# Substitutions in a nanobody modelled against a Parvibaculum FMN-binding negative transcriptional regulator

Target, possibly a single domain of the regulator: MYVPPRFAQEDRDQCLALIEREPFGLLATAGSDQAPFATHLPFLVEKRGGEAVLIGHVARANPHWQMFDGTRQALAIFQGPHGYISPAWYATSAKVPTWNYIAVHAYGTPRIVDDAGAARQAIATLTARFEKARPDPWTMSSLPERETEKLFTALVVFEMPVVRLEGKWKLGQHMAEEDRLGAVAGLTREGGDAALVDAMKPERDNV

Starting nanobody (VHH): QVQLQESGGGLVQPGGSLRLSCAASGTTVSRVLMGWYRQAPGKERELVASINLLGTTEYAESVEGRFTISRDNVKNTLYLQMNSLKPEDTAMYYCRDATSGSWGQGTQVTVSS

Predicted structure:
Amino acid sequence: MYVPPRFAQEDRDQCLALIEREPFGLLATAGSDQAPFATHLPFLVEKRGGEAVLIGHVARANPHWQMFDGTRQALAIFQGPHGYISPAWYATSAKVPTWNYIAVHAYGTPRIVDDAGAARQAIATLTARFEKARPDPWTMSSLPERETEKLFTALVVFEMPVVRLEGKWKLGQHMAEEDRLGAVAGLTREGGDAALVDAMKPERDNV
Amino acid sequence: QVQLQESGGGLVQPGGSLRLSCAASGTTVSRVLMGWYRQAPGKERELVASINLLGTTEYAESVEGRFTISRDNVKNTLYLQMNSLKPEDTAMYYCRDATSGSWGQGTQVTVSS
Repeated sequence: MYVPPRFAQEDRDQCLALIEREPFGLLATAGSDQAPFATHLPFLVEKRGGEAVLIGHVARANPHWQMFDGTRQALAIFQGPHGYISPAWYATSAKVPTWNYIAVHAYGTPRIVDDAGAARQAIATLTARFEKARPDPWTMSSLPERETEKLFTALVVFEMPVVRLEGKWKLGQHMAEEDRLGAVAGLTREGGDAALVDAMKPERDNV
Repeated sequence: QVQLQESGGGLVQPGGSLRLSCAASGTTVSRVLMGWYRQAPGKERELVASINLLGTTEYAESVEGRFTISRDNVKNTLYLQMNSLKPEDTAMYYCRDATSGSWGQGTQVTVSS
């Protein structure tokens, strides 16, 4: 990802937090002599001895997992809040239109999770992430063993240790405060994404 | 087999503090999604706090700033520090391994003057 220094999110924990807020990512691998092969999927993030590991799954019918041989690098893409910023919203003149956005790229080498217990735990943990706040959370343990076996026959679970993590927070933070506040006000007034509005707000206390 | 044992509940005055503990076996608290839930009489069970595999914590709005979830990976134990307790916090509190779906038996917290 092209990341100018002024937009670089260099805090690894902030990048991982974005992945947790936006877990539905895009995994891309280089094809043999064709365009990249890509799959949309949710990711689970785990820490192992200070290393971040992404865990995902694909349908067995999806040929993407055939590339997860432990030798081919992949890119996992996570998109945060994003939107168009009109120069009409700035307090000062002679500005150009742009897009503000948050994005995280994670690089690693995917490998298949062959241990049945580990694969089941990964899917159960991913499910629990979305069920935990419900009053009566559904759990994988509620499935009969026969149905669980059918599910895992149809899936390939993989993990990707993260060897490189790139974050881009392009939020107008390089501009004068009056232009930043103008953009926040304009985006709010015209019904922009609330998460983007909140991310664009200055985080400074005036002394 | 996942086993979760809560302790540290009791009777406390409004404004008081309690620390709940959940000793876990058959699971590793740092490798699963752990949470504290509560249920008051006649109410739905609600998530109070959770801690995930990265150590990221989330809190119900009603307890934010007053409660702190934490874990001790050496002791394999989950904690809930509850400060500035209110009568509305009166409930049965449950430790949960959300990954396995296992519940503890619960510990009663009663906030009364």

The site comprised the target's helical Glu20, a strand from Val45 to Lys47, a helix running from Gln121 to Lys132, and the loop after it. The binder's CDR2 reached Glu20, the strand and Lys132, while CDR3 lay against the Gln121–Lys132 helix and the loop. Residues are numbered sequentially along each chain, without an antibody numbering scheme.

All structures and effects on binding described here were computed, and none was measured. Each variant was compared with the working design, the best found up to that point.

## CDR3 and the neighbouring loops

The first substitution was binder glycine 101 to leucine, at a CDR3 position that only grazed the target's Thr139. Predicted binding was far weaker, and no reliable complex emerged. The sparse contact did not explain this, though the loop may have needed glycine's small size or flexibility.

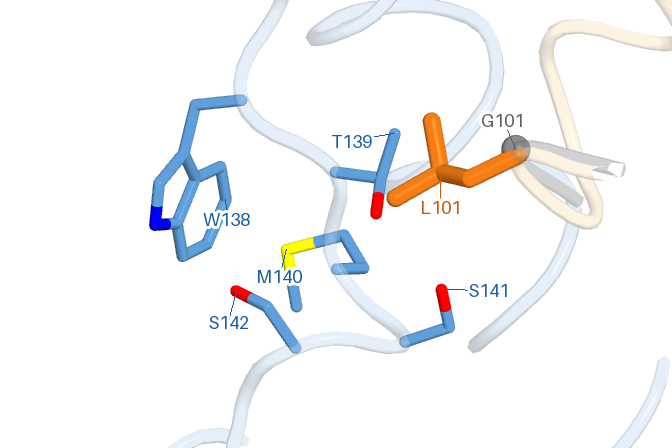
Glycine 101 to leucine, overlaid on the earlier pose near target Trp138 to Ser142, with the old side chain gray, the new one orange and target residues blue. The close-ups each come from a single predicted structure, whose polar contacts are dashed; the text counts only contacts that most of the models share.

Binder threonine 99 to glutamate replaced a residue that rested on the target's Ala124 and Thr125 and hydrogen-bonded to the latter. The variant came out far behind in the prediction and could not be placed with confidence. A longer, charged side chain probably fitted poorly where a short hydroxyl had met the helix.

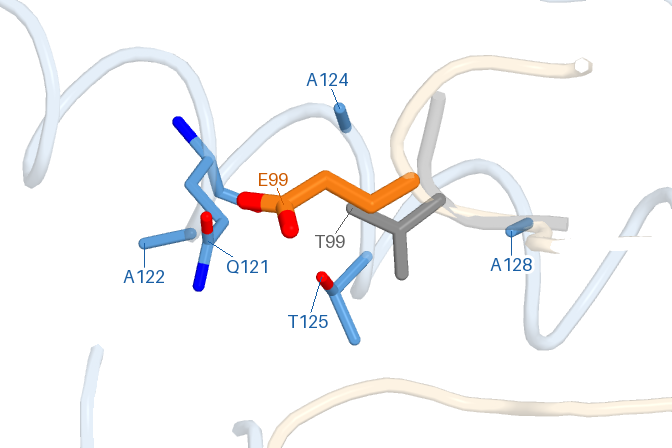
Threonine 99 to glutamate, overlaid on the earlier pose beside target Gln121, Ala124, Thr125 and Ala128.

The next variant combined leucine 54 to phenylalanine with threonine 99 to tyrosine. Binder Leu54 had lain against the target's Glu20, Val45, Glu46 and Lys47, and Thr99 against the helix. The pair was computed to be strongly unfavorable, leaving the binding geometry uncertain. Either ring could have crowded its site.

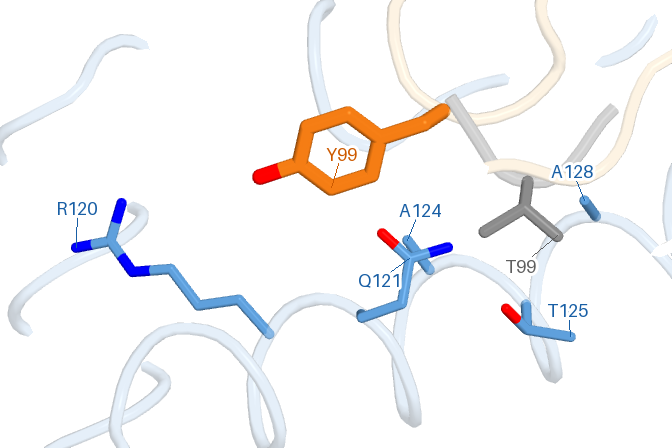
Threonine 99 to tyrosine near target Gln121, Ala124, Thr125 and Ala128.

Binder arginine 96 to tryptophan altered the residue that leaned on Pro137 in the target's loop. This variant was much less likely to bind, by the model, and had no dependable pose. Aromatic rings often stack well on proline, but arginine's flexible reach or charge may have mattered more here.

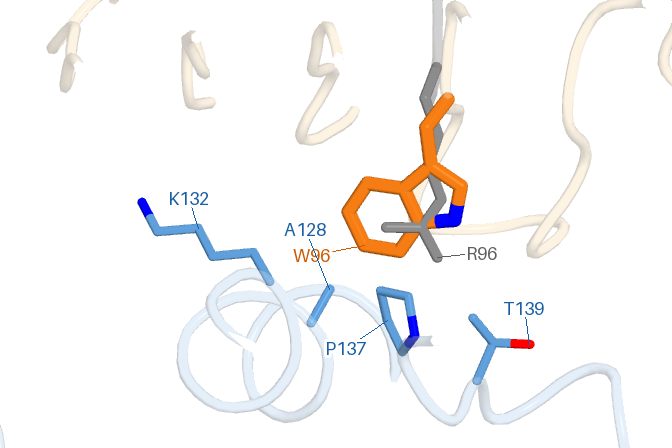
Arginine 96 to tryptophan near target Ala128, Lys132, Pro137 and Thr139.

In CDR2, leucine 53 to phenylalanine accompanied leucine 54 to valine. Leu53 had touched the target's Glu46 and Thr125, and Leu54 its Glu20 and strand. The combination was predicted to impair binding severely, and no credible complex formed. Enlarging one side chain while shortening the next may have spoiled the fit, but their effects could not be separated.

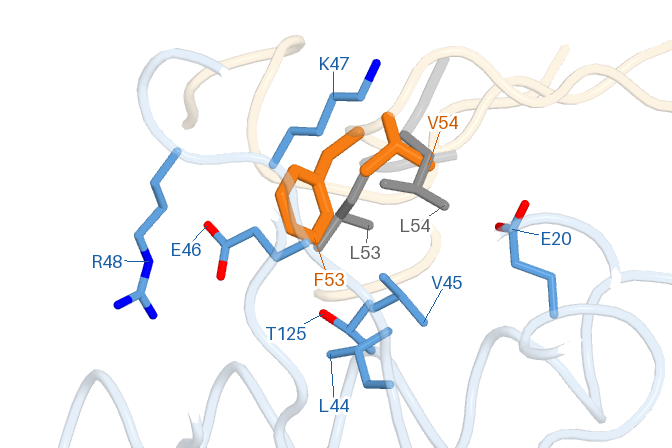
Leucine 53 to phenylalanine and leucine 54 to valine, overlaid on the earlier pose by target Glu20, Leu44 to Arg48 and Thr125.

Arginine 31 to serine was paired with arginine 96 to asparagine. Binder Arg31, in CDR1, had formed a salt bridge with the target's Glu46 while lying near the like charge of Arg48, and Arg96 had met Pro137. Predicted binding fell sharply, with no settled orientation. Both replacements were short and neutral, so lost reach or lost charge could have been responsible.

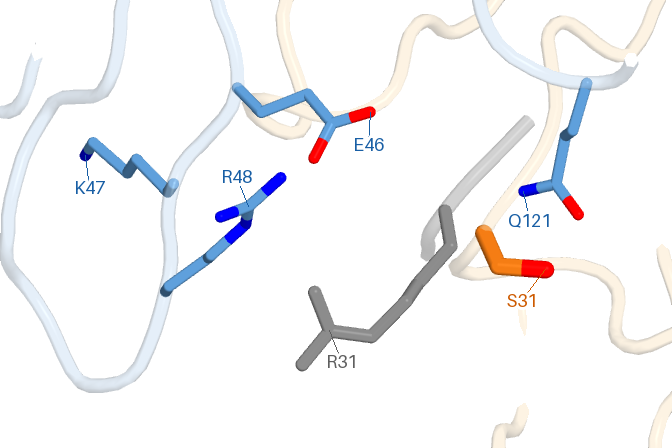
Arginine 31 to serine beside target Glu46, Lys47, Arg48 and Gln121.

Valine 32 to isoleucine and glycine 101 to lysine changed binder residues that merely brushed the target's Gln121 and Thr139, respectively. The variant fell far behind in the prediction and lacked a trustworthy pose. This agreed with a need for glycine at 101, although Ile32 might have contributed.

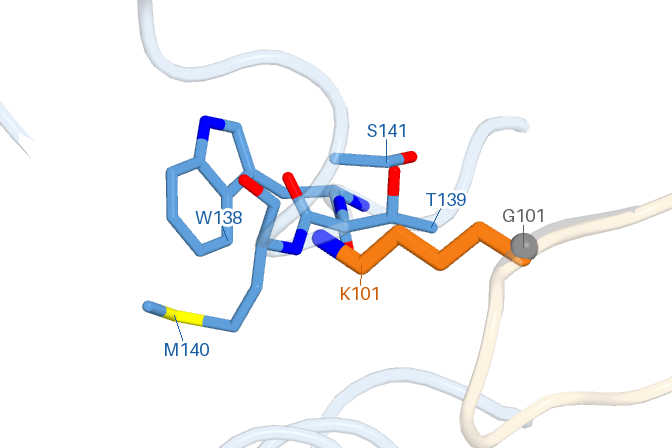
Glycine 101 to lysine, overlaid on the earlier pose near target Trp138 to Ser141.

Leucine 54 to glutamate, with arginine 96 to tyrosine, changed the binder's contacts with Glu20 and the strand on one side and Pro137 on the other. The model rated binding much less likely and gave no firm placement. Glu54 may have been repelled by the target's Glu20 and Glu46, and every replacement of Arg96 had now coincided with a large predicted loss.

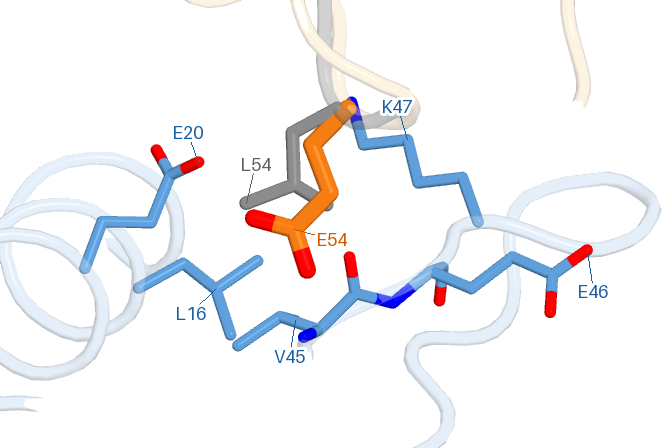
Leucine 54 to glutamate, overlaid on the earlier pose among target Leu16, Glu20, Val45, Glu46 and Lys47.

## Along the Gln121–Lys132 helix

Binder glutamate 58 to tryptophan replaced the salt-bridge partner of the target's Lys132. It was computed to be highly unfavorable, and the complex was no longer well defined. A neutral ring probably could not substitute for that charge pairing.

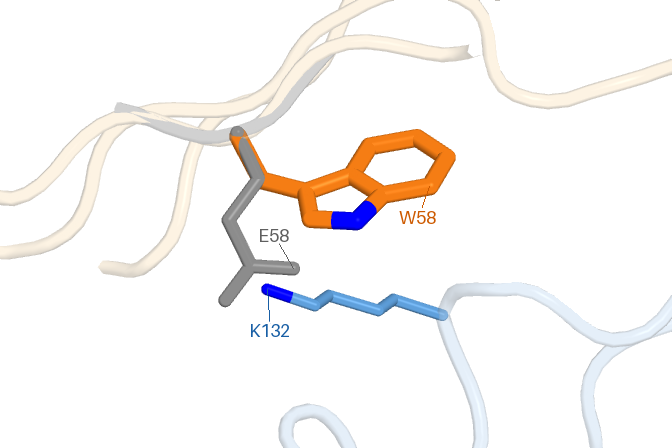
Glutamate 58 to tryptophan, overlaid on the earlier pose next to target Lys132.

Threonine 99 to tyrosine was then tested alone, at the binder's contact with Ala124 and Thr125. Predicted binding was far weaker, again without a convincing pose. Tyrosine and glutamate both outreach threonine, suggesting little room against the helix. Tyr99 could therefore account for the earlier result with Phe54, leaving that residue's own effect unknown.

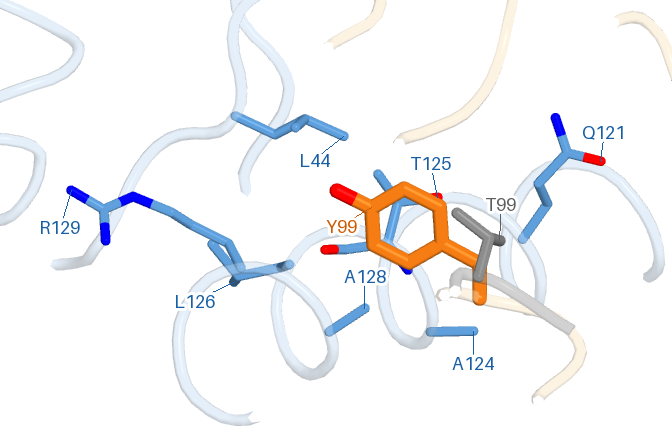
Threonine 99 to tyrosine, overlaid on the earlier pose near target Ala124, Thr125, Ala128 and Arg129.

Binder asparagine 52 to phenylalanine exchanged a CDR2 residue that hydrogen-bonded to the target's Glu20. The variant came out ahead in the prediction and became the working design. The ring packed against Glu20, Arg129 and Lys132, and the backbone of binder Leu53, Leu54 and Thr56 gained hydrogen bonds to Glu20, although binder Glu44 left Pro135. Phenylalanine probably covered the nonpolar stems of these charged residues while the backbone satisfied the carboxylate.

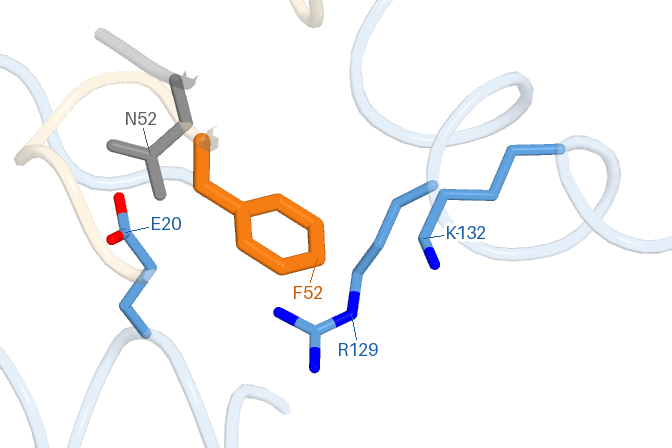
Asparagine 52 to phenylalanine among target Glu20, Arg129 and Lys132.

Binder serine 50 to isoleucine replaced a residue that both touched and hydrogen-bonded to the target's Lys132. Predicted binding was essentially unchanged, and Ser50 was retained. Isoleucine packed on the lysine without the hydrogen bond, suggesting that nonpolar contact could stand in for it.

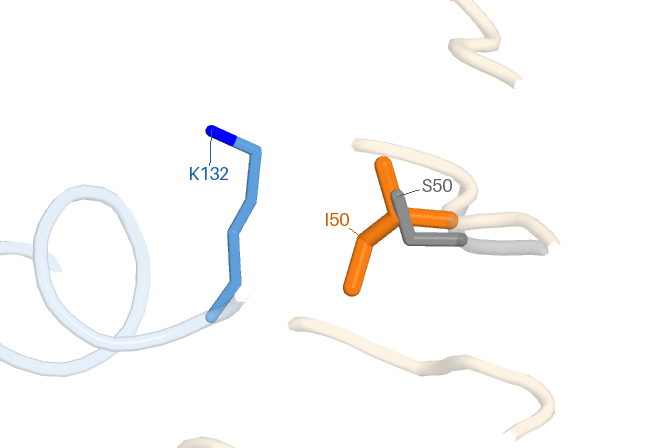
Serine 50 to isoleucine beside target Lys132.

Phenylalanine 52 to asparagine was combined with alanine 98 to aspartate. Binder Phe52 had spanned Glu20, Arg129 and Lys132, whereas Ala98 had scarcely reached Ala128 and Thr139. The pair was predicted to impair binding and was dropped. Asn52 now barely met Glu20, Asp98 only skimmed Ala128 and Lys132, and binder Leu47 and Ser50 lost their packing on Lys132. Removing the ring was a likely cause, though Asp98 was not tested separately.

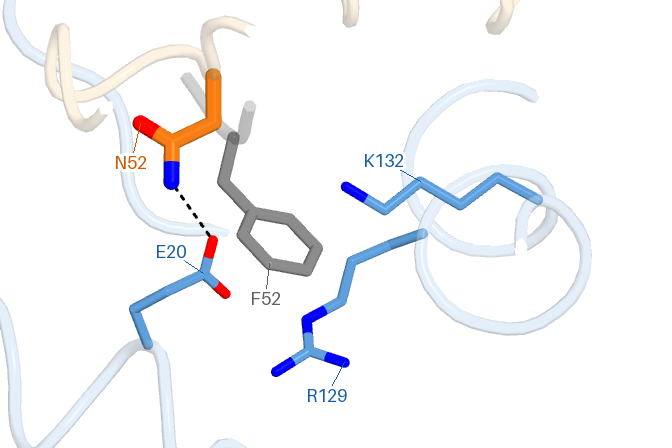
Phenylalanine 52 to asparagine near target Glu20, Arg129 and Lys132.

## CDR2 between the helices and the strand

Serine 50 to tryptophan was introduced with leucine 54 to isoleucine. Binder Ser50 had contacted Lys132, while Leu54 had packed on Leu16, Glu20 and the strand, with a backbone hydrogen bond to Glu20. This variant was more likely to bind, by the model, and both substitutions entered the working design. Trp50 lay against Lys132, and Ile54 kept Leu16, Val45 and Glu46 but lost Glu20 and Lys47. An indole against the lysine's stem and charge offered a plausible explanation, but neither substitution was isolated.

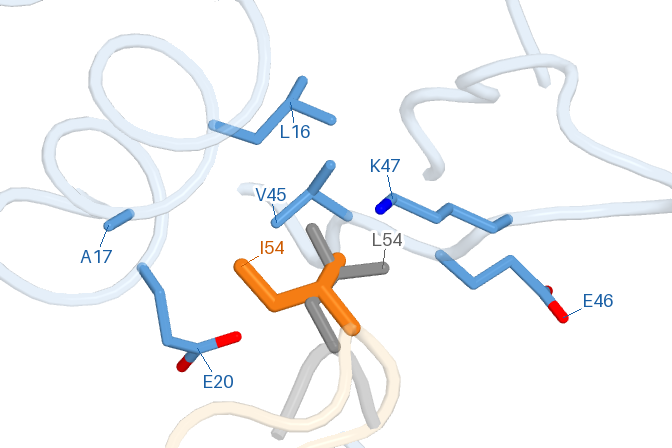
Leucine 54 to isoleucine near target Leu16, Glu20, Val45, Glu46 and Lys47.

Leucine 53 to alanine came with isoleucine 54 to leucine. Binder Leu53 had rested on the target's Glu46, and Ile54 on Leu16, Val45 and Glu46. The pair was computed to be very unfavorable and was discarded. Leu54 regained its former contacts, but Ala53 hardly touched Glu20 and Val45, and binder Arg31 lost its salt bridge to Glu46. Since earlier working designs had carried Leu54, the truncation at 53 was the likelier cause.

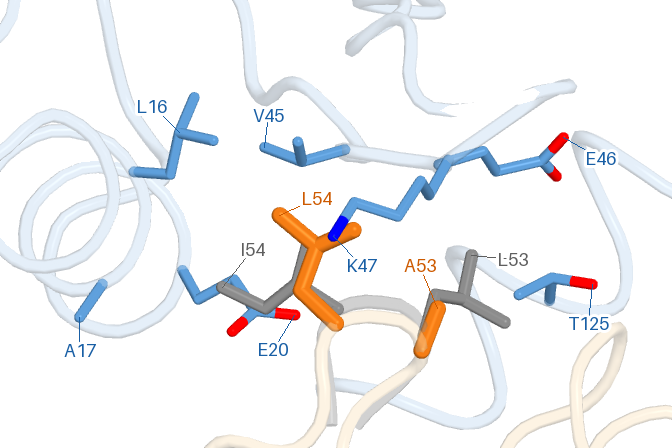
Isoleucine 54 to leucine and leucine 53 to alanine near target Leu16, Glu20, Val45 to Lys47 and Thr125.

Phenylalanine 52 to tyrosine was paired with isoleucine 54 to methionine. The binder's ring had touched Glu20, Arg129 and Lys132, and its isoleucine Leu16, Val45 and Glu46. Predicted binding was stronger, and both substitutions were kept. Tyr52 packed on Glu20 and Arg129 and hydrogen-bonded to the arginine. Met54 lay along Glu20 and Val45 to Lys47, and the backbone at 53 and 54 again bonded to Glu20. The added hydroxyl and the flexible methionine may each have helped, and the gain came despite loss of the Arg31–Glu46 salt bridge.

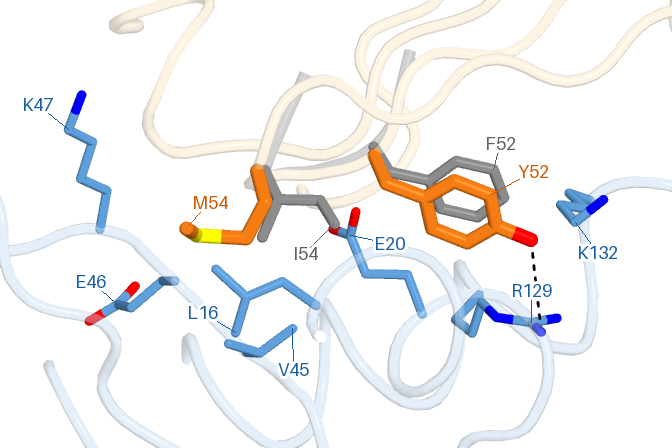
Isoleucine 54 to methionine and phenylalanine 52 to tyrosine among target Glu20, Val45 to Lys47, Arg129 and Lys132.

## What the target wants from a binder

The best design overall carried Trp50, Tyr52 and Met54, had a confidently modelled interface, and came out far ahead of the starting nanobody in the prediction.

Final nanobody: QVQLQESGGGLVQPGGSLRLSCAASGTTVSRVLMGWYRQAPGKERELVAWIYLMGTTEYAESVEGRFTISRDNVKNTLYLQMNSLKPEDTAMYYCRDATSGSWGQGTQVTVSS

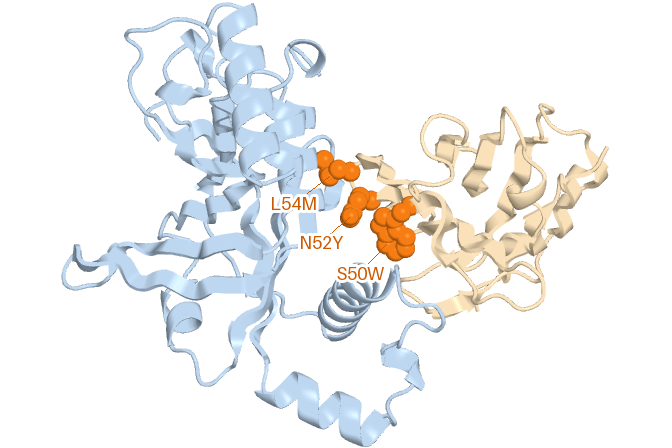
The whole final complex, with the target pale blue, the binder pale orange and side chains that differ from the start as orange spheres.

The predictions favored a CDR2 that covered the stems of the target's charged residues while pairing with their tips. The clearest gain came from an aromatic ring at binder position 52, between Glu20 and Arg129. The target's Lys132 was best served by Glu58 for charge pairing, with Tyr37, Leu47 and Trp50 packed around it. Along the strand, the model preferred leucine at 53 and a medium-sized nonpolar residue at 54, with their backbone bonding to Glu20. Support for Trp50, Met54 and the Tyr52 hydroxyl came only from paired substitutions.

In CDR3, the predictions favored keeping Arg96 against Pro137, the short Thr99 against Thr125, and glycine at 101. They argued against larger side chains at 99 or 101 and against tryptophan at 58 or 96. With less certainty, they also disfavored shortening Leu53 or placing an acid at 54, between the target's glutamates.